The target was a cysteine-rich CPCC domain-containing protein from Actinomycetes, possibly a single domain of the full protein.

Target sequence: MSFYPCPCCGRLVHEAPPGSFQICPVCGWEDDLVQLRWPGVSGANRCSLIEAQRLYWEAGVADPKFVPKVRFPNESWPLEAAFRVVIPEFDDFESDGVMEMEWPEDRTRLYWWRPSFWRRSRGGADSEA

Starting design, a 63-residue minibinder: MLSDEELFEEIMEKYREFREAVREEQRKAREFGLDPRAVREAIDRLAREFIEFMEELMRESQQ

Modelled complex:
């Protein structure tokens, strides 16, 4: 069985693709697919994903062991190796709530930190060539 | 035709309905001890239905 990352803390905690509405046992983020597609909006969580990431990572900066003990990752919940928080100035997200294109069939393509991110530009040269 | 604001509000209303349906599935799962895989599949079906609604609305608004 493969596990899916929590988009707030990056821990591989979920047994379903984005939109399971499961609560991350590490950081408390509820897996709301709308807040993953539009990381600046509120939803099942009162704060946005961007805000939740700031709150979670601010206390630990680059080391999760500095977060409150209620967030106790163990070896069963490893951090996905390439995970990083949203960088709004860099990551190609739609404006909040704006639907520029259809949803990806594979919802894991909403993970902005992965090369498979659905809006990732390849520099434009590949399709031309 | 709906304005962009009216379209967004219609999406948000449907989204709230979707969330409530998910909450009902979660409640039933806890009350009856349902198989976690079946619950995940039910919630995934609700997510797909919500996505289909959004995409149909988008297609209609672009015609």
């Amino acid at each position: 069985m493969s596990f899916y990352p929590c988009p707030c803390c990056g821990r591989l905690v979920h047994e379903a693709p984005p939109g399971s509405f499961q609560i991350c046992p590490v950081c408390g983020w509820e897996d709301d697919l709308v807040q993953l597609r539009w990381p600046g909006v509120s939803g099942a969580n009162r704060c946005s994903l961007i805000e939740a990431q700031r709150l979670y990572w601010e206390a630990g900066v680059a080391d999760p062991k500095f977060v409150p003990k209620v967030r106790f990752p163990n070896e069963s919940w490893p951090l996905e190796a390439a995970f990083r928080v949203v960088i709004p100035e860099f990551d190609d997200f739609e404006s909040d709530g704006v639907m520029e294109m259809e949803w990806p069939e594979d919802r894991t393509r909403l993970y902005w930190w992965r090369p498979s991110f659905w809006r990732r530009s390849r520099g434009g040269a590949d399709s031309e060539a | 035709m709906l304005s962009d604001e009216e379209l967004f509000e219609e999406i948000m209303e449907k989204y709230r309905e979707f969330r409530e349906a998910v909450r009902e599935e979660q409640r039933k799962a806890r009350e009856f001890g349902l198989d976690p895989r079946a619950v995940r599949e039910a919630i995934d079906r609700l997510a797909r239905e919500f996505i289909e609604f959004m995409e149909e609305l988008m297609r209609e608004s672009q015609q």

The site on the target included strand residues F21, Q22 and E30, helical residues L33, V34 and R107, and several loops, one bearing M99, E102 and W103. The binder's first helix lay against target F21 and E30, while its second reached that loop.

Every structure and outcome here came from computation, and no affinity was measured. Each trial made one change to the binder and was compared with the incumbent, the best design up to that point.

## Trial 1: R23H

Binder R23, on the first helix, formed a salt bridge with target E30. With histidine there, predicted affinity fell, and the change was dropped. H23 still hydrogen-bonded to target E30, but a shorter, mostly neutral side chain was probably a poorer partner for the carboxylate.

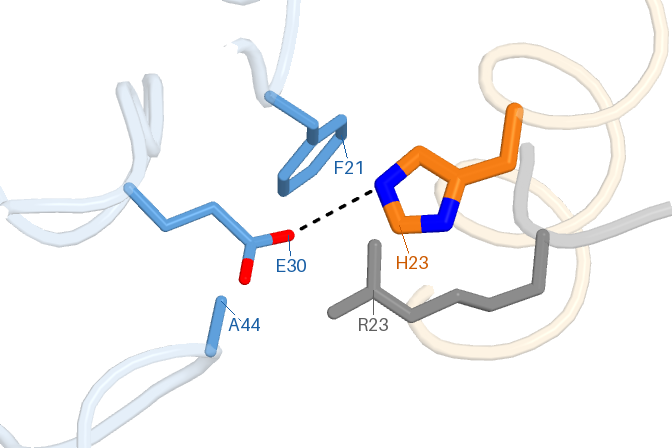
R23H near target F21, E30 and A44, with the old side chain gray, the new one orange and target residues blue. Each close-up shows one of several predicted models, with close polar atoms joined by dashes; only those that persist from model to model count as bonds in the text.

## Trial 2: M58R

On the second helix, binder M58 rested against target M99, M101 and E102. Arginine was predicted to be harmless but offered no advantage, so the incumbent stayed. R58 preserved those contacts and added a salt bridge to target E102, whose benefit may have been offset by the cost of shedding water.

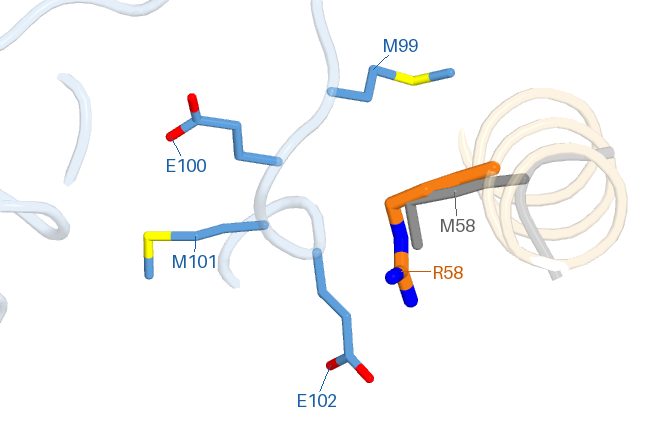
M58R beside target M99, E100, M101 and E102.

## Trial 3: R40N

Asparagine replaced binder R40, the second-helix salt-bridge partner of target E15. Predicted affinity held steady, and the change was not adopted. N40 touched target A16 instead, suggesting that the salt bridge was dispensable.

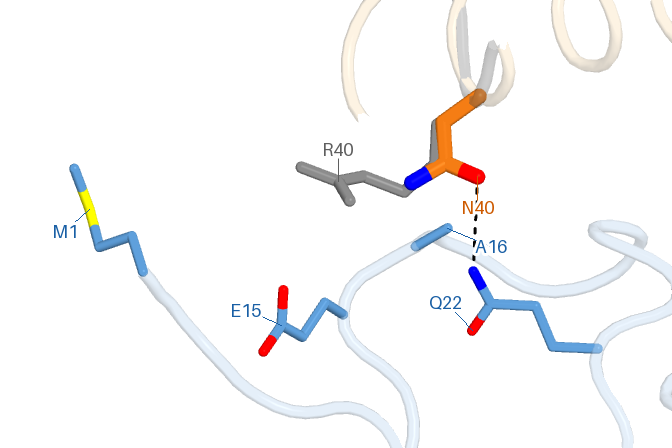
R40N with target E15, A16 and Q22.

## Trial 4: Q26I

Binder Q26, on the first helix, hydrogen-bonded to the backbone of target F21. The modelled interface deteriorated sharply with isoleucine, so glutamine stayed. I26 only grazed target Q22. Its hydrocarbon side chain could not form a hydrogen bond, which likely left the target strand without a polar partner.

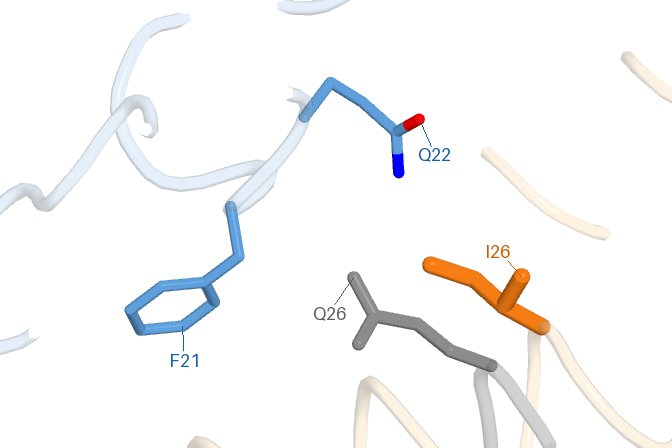
Q26I next to target F21 and Q22.

## Trial 5: R23W

This change put tryptophan in place of binder R23, which paired with target E30. It was predicted to be harmful and was discarded. W23 found no lasting contact with the target. Together with the histidine result, this suggested that the position needed arginine's reach and positive charge.

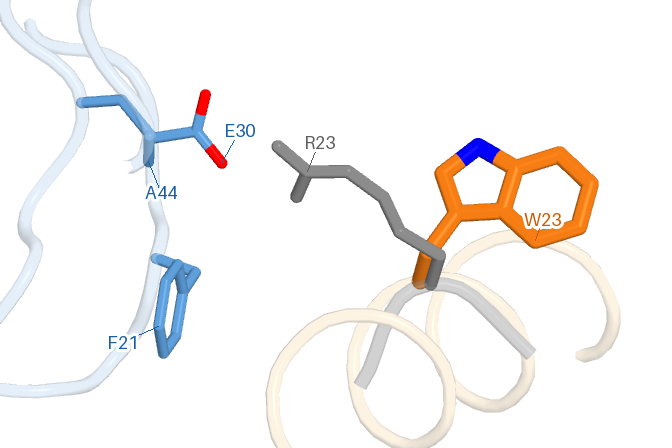
R23W with target F21, E30 and A44.

## Trial 6: F50Y

Binder F50, on the second helix, lay against target V34. Predicted affinity fell steeply when it became tyrosine, and the incumbent stood. Y50 still touched target V34, so the contacts did not explain the loss. One possibility was that the added hydroxyl sat in a nonpolar space with no hydrogen-bond partner.

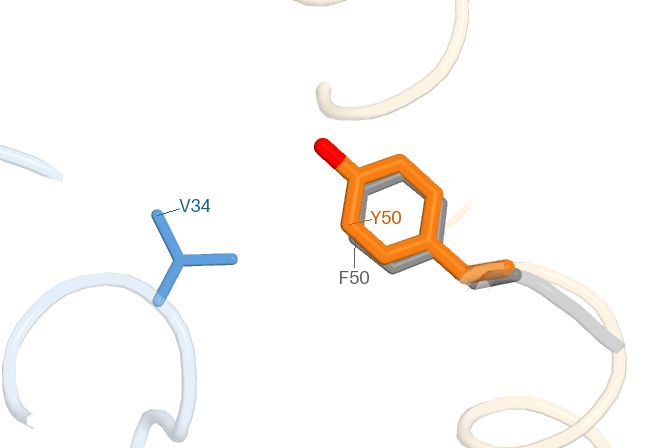
F50Y beside target V34.

## Trial 7: M58A

Binder M58, which spanned target M99, M101 and E102, was trimmed to alanine. The modelled interface deteriorated, and methionine was retained. A58 reached only target M99, and binder M54 lost contact with target W38. Since arginine had been tolerated, side-chain length probably mattered more here than methionine's particular chemistry.

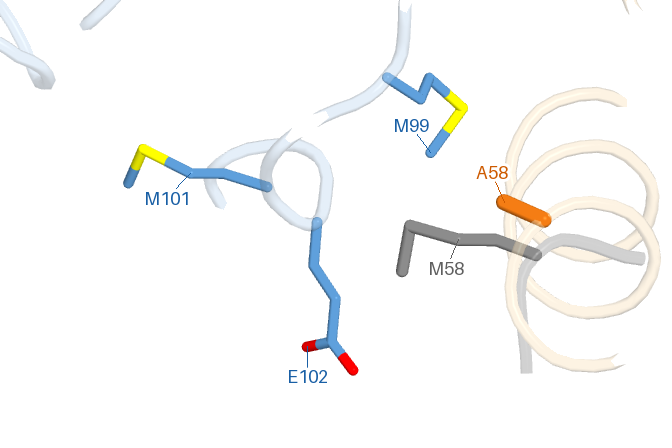
M58A near target M99, M101 and E102.

## Trial 8: Q26R

Arginine took the place of binder Q26, the hydrogen-bond partner of the target F21 backbone. The change was predicted to be very harmful and was rejected. The binder could not be placed reliably, leaving no contacts to interpret. With isoleucine also disfavored, the position seemed to need glutamine's combination of size and polarity.

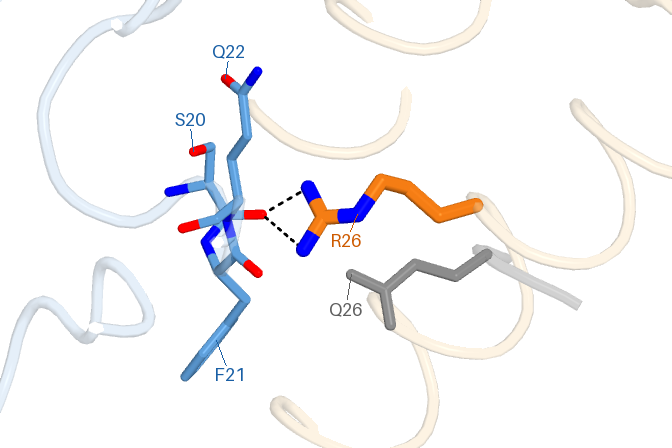
Q26R with target S20, F21 and Q22.

## Trial 9: F50W

Binder F50, in contact with target V34, was enlarged to tryptophan. Predicted affinity fell, though less than with tyrosine, and phenylalanine stayed. W50 still met target V34, so again the contacts gave no explanation. Both replacements added bulk and a polar group, either of which might have disturbed a snug hydrophobic fit.

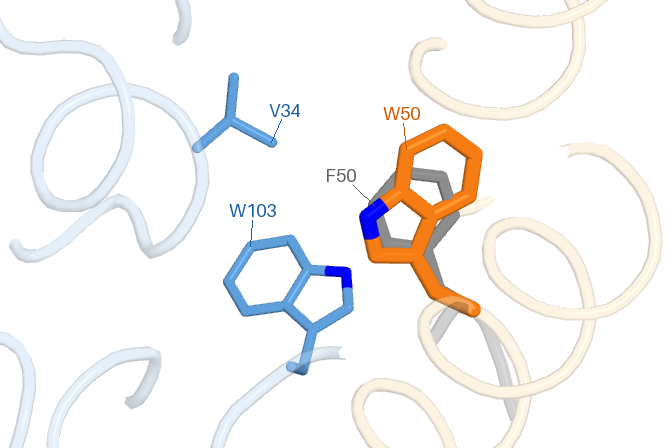
F50W near target V34 and W103.

## Trial 10: R40H

Binder R40, salt-bridged to target E15, became histidine. The modelled interface was about as good as before, and the incumbent remained. H40 leaned on target A16 and Q22. As with asparagine, giving up the bridge cost little, perhaps because water weakened that ion pair.

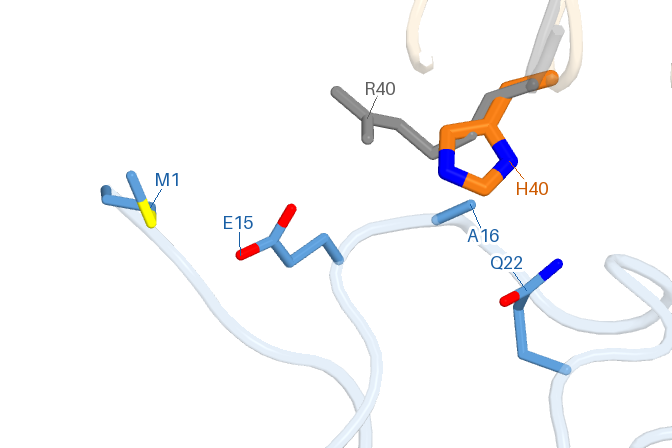
R40H beside target E15, A16 and Q22.

## Trial 11: F18I

Binder F18, on the first helix, pressed against target F21. With isoleucine, predicted affinity rose, and this design became the incumbent.

I18 still touched target F21, but the binder settled into a different position. Binder M12 gained contact with target G43. Binder Y15 left target V34 and G43, met target F21, and switched its hydrogen bond from target D32 to E30. The smaller side chain may have let the helix seat better, spreading the benefit beyond the changed residue.

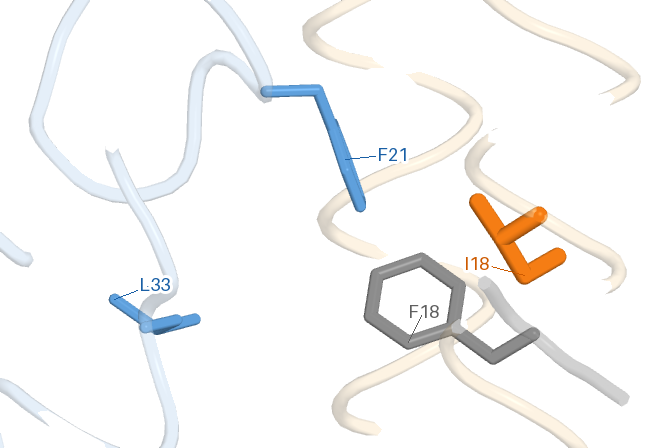
F18I with target F21 and L33.

## Trial 12: M58R

In the incumbent carrying F18I, binder M58 touched only target M99. Changing it to arginine left predicted affinity essentially level, so methionine stayed. R58 also reached target M101 and E102, forming a salt bridge with the latter, and binder M54 met target W38. As in trial 2, the cost of dehydrating the charges may have cancelled the added contacts.

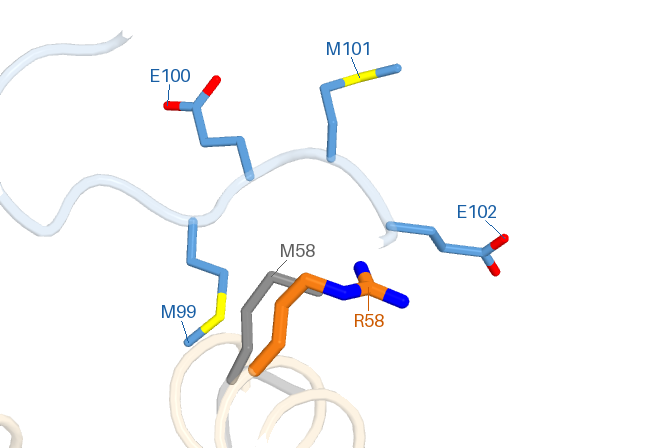
M58R alongside target M99, E100, M101 and E102.

## Trial 13: M12L

Binder M12, on the first helix, contacted target V34 and G43. Leucine was predicted to be harmless, without enough benefit to be carried forward. L12 kept only target G43, while binder M54 picked up target V34, possibly compensating for the lost packing.

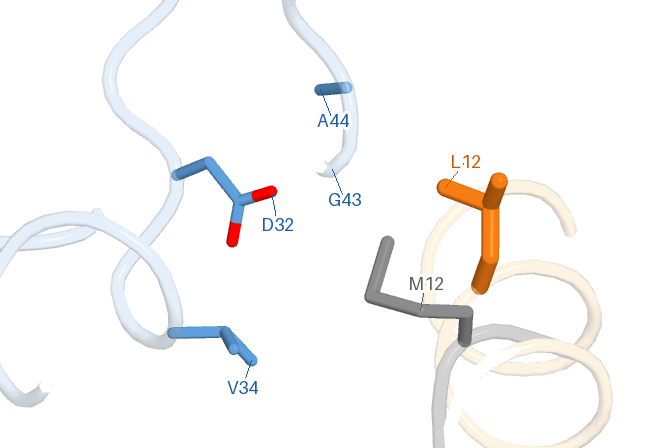
M12L near target D32, V34, G43 and A44.

## Trial 14: E55F

Binder E55, on the second helix, lay against target E102 and W103, close to the former's like charge and hydrogen-bonded to the latter's backbone. Phenylalanine made the modelled interface deteriorate severely and was discarded. No trustworthy binding arrangement emerged. Losing the hydrogen-bonding group, or having to fit a bulky ring, plausibly outweighed any relief from charge repulsion.

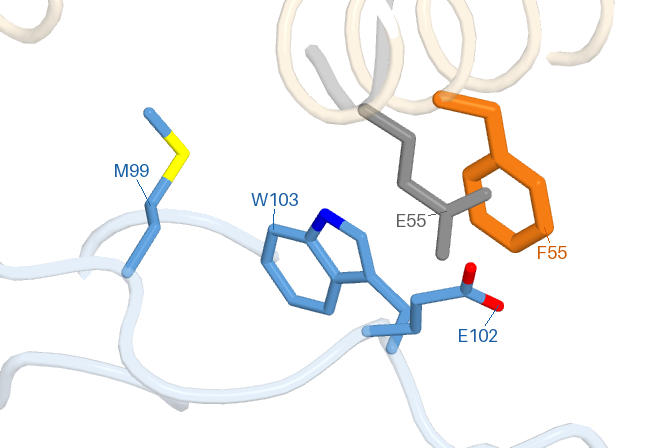
E55F with target M99, E102 and W103.

## Trial 15: Y15N

Binder Y15, on the first helix, touched target F21, D32 and A44 and hydrogen-bonded to target E30. The modelled interface improved with asparagine, making F18I+Y15N the incumbent.

N15 nestled against target F21 and V34 and hydrogen-bonded to target D32. Binder F8 gained target G97 and binder M58 regained target M101 and E102, although binder M12 lost target G43. A compact amide probably satisfied the aspartate while letting both helices settle against the target.

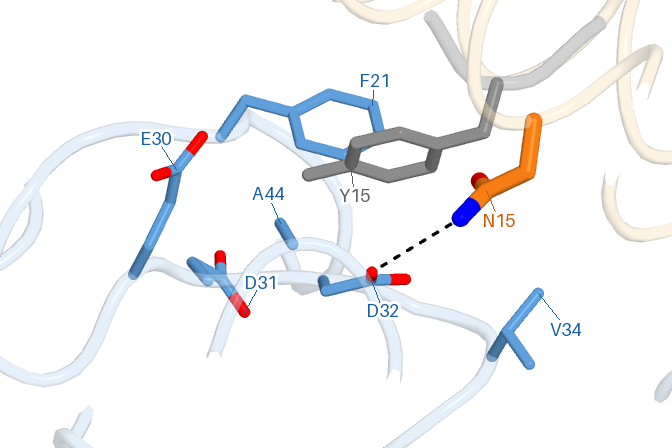
Y15N among target F21, E30, D32, V34 and A44.

## Trial 16: E55D

Binder E55, still beside target E102 and bonded to the target W103 backbone, was shortened to aspartate. Predicted affinity scarcely moved, and glutamate was kept. D55 lost its packing against target W103 but preserved the hydrogen bond, while binder I11 gained target W38 and M99. Set against phenylalanine, this suggested that accepting the backbone hydrogen bond mattered more than exact length.

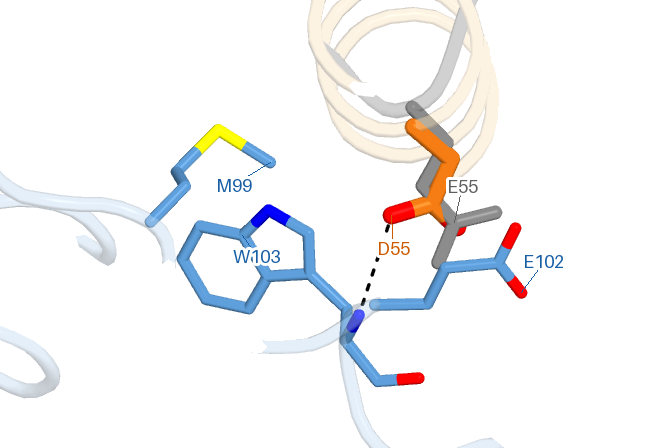
E55D beside target M99, E102 and W103.

## Trial 17: P36R

Binder P36, on the second helix, had no persistent contact with the target. Arginine was predicted to be harmless, and the incumbent was unchanged. R36 did not engage the target either, so the position was probably too remote to matter.

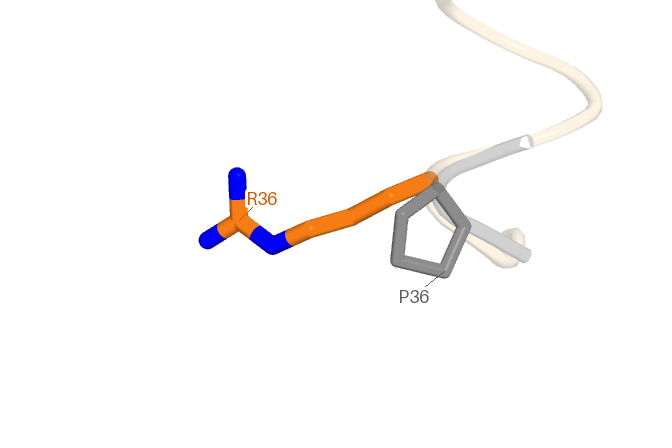
P36R, with no target residue near enough to be drawn.

## The resulting design

The best design overall was F18I+Y15N. Its modelled interface was far better than the starting one and was predicted with confidence.

Final sequence: MLSDEELFEEIMEKNREIREAVREEQRKAREFGLDPRAVREAIDRLAREFIEFMEELMRESQQ

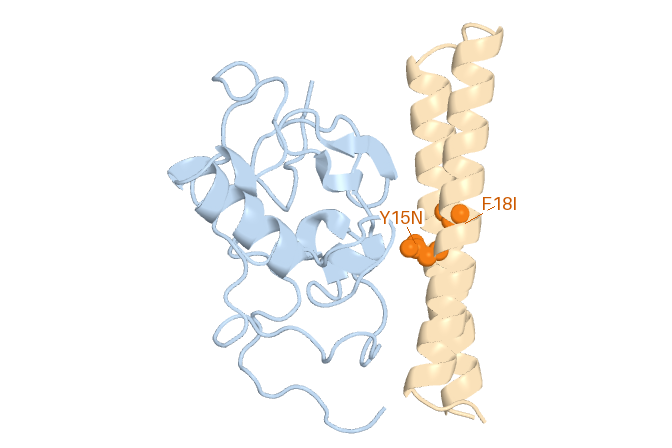
The whole final complex, with the target pale blue, the binder pale orange and the side chains changed by F18I+Y15N as orange spheres.

On the binder's first helix, the predictions favored compact side chains near target F21: isoleucine at 18, and asparagine at 15 to bond with target D32. They also favored arginine at 23 to pair with target E30, and glutamine at 26, which ended up hydrogen-bonded to target Q22. On the second helix, they favored phenylalanine at 50 against target V34, a carboxylate at 55 for the target W103 backbone, and a long side chain at 58 along target M99, M101 and E102.

Binder F8, V22, I43, I51 and M54 supplied further packing, and binder R19, D44 and R59 formed salt bridges, but none of these was varied. Binder positions 12, 36 and 40 tolerated the changes tried. The predictions argued against restoring the original aromatic rings at 15 and 18, removing the charge at 23, replacing the amide at 26, using a larger or more polar ring at 50, placing a hydrophobic ring at 55, or truncating 58.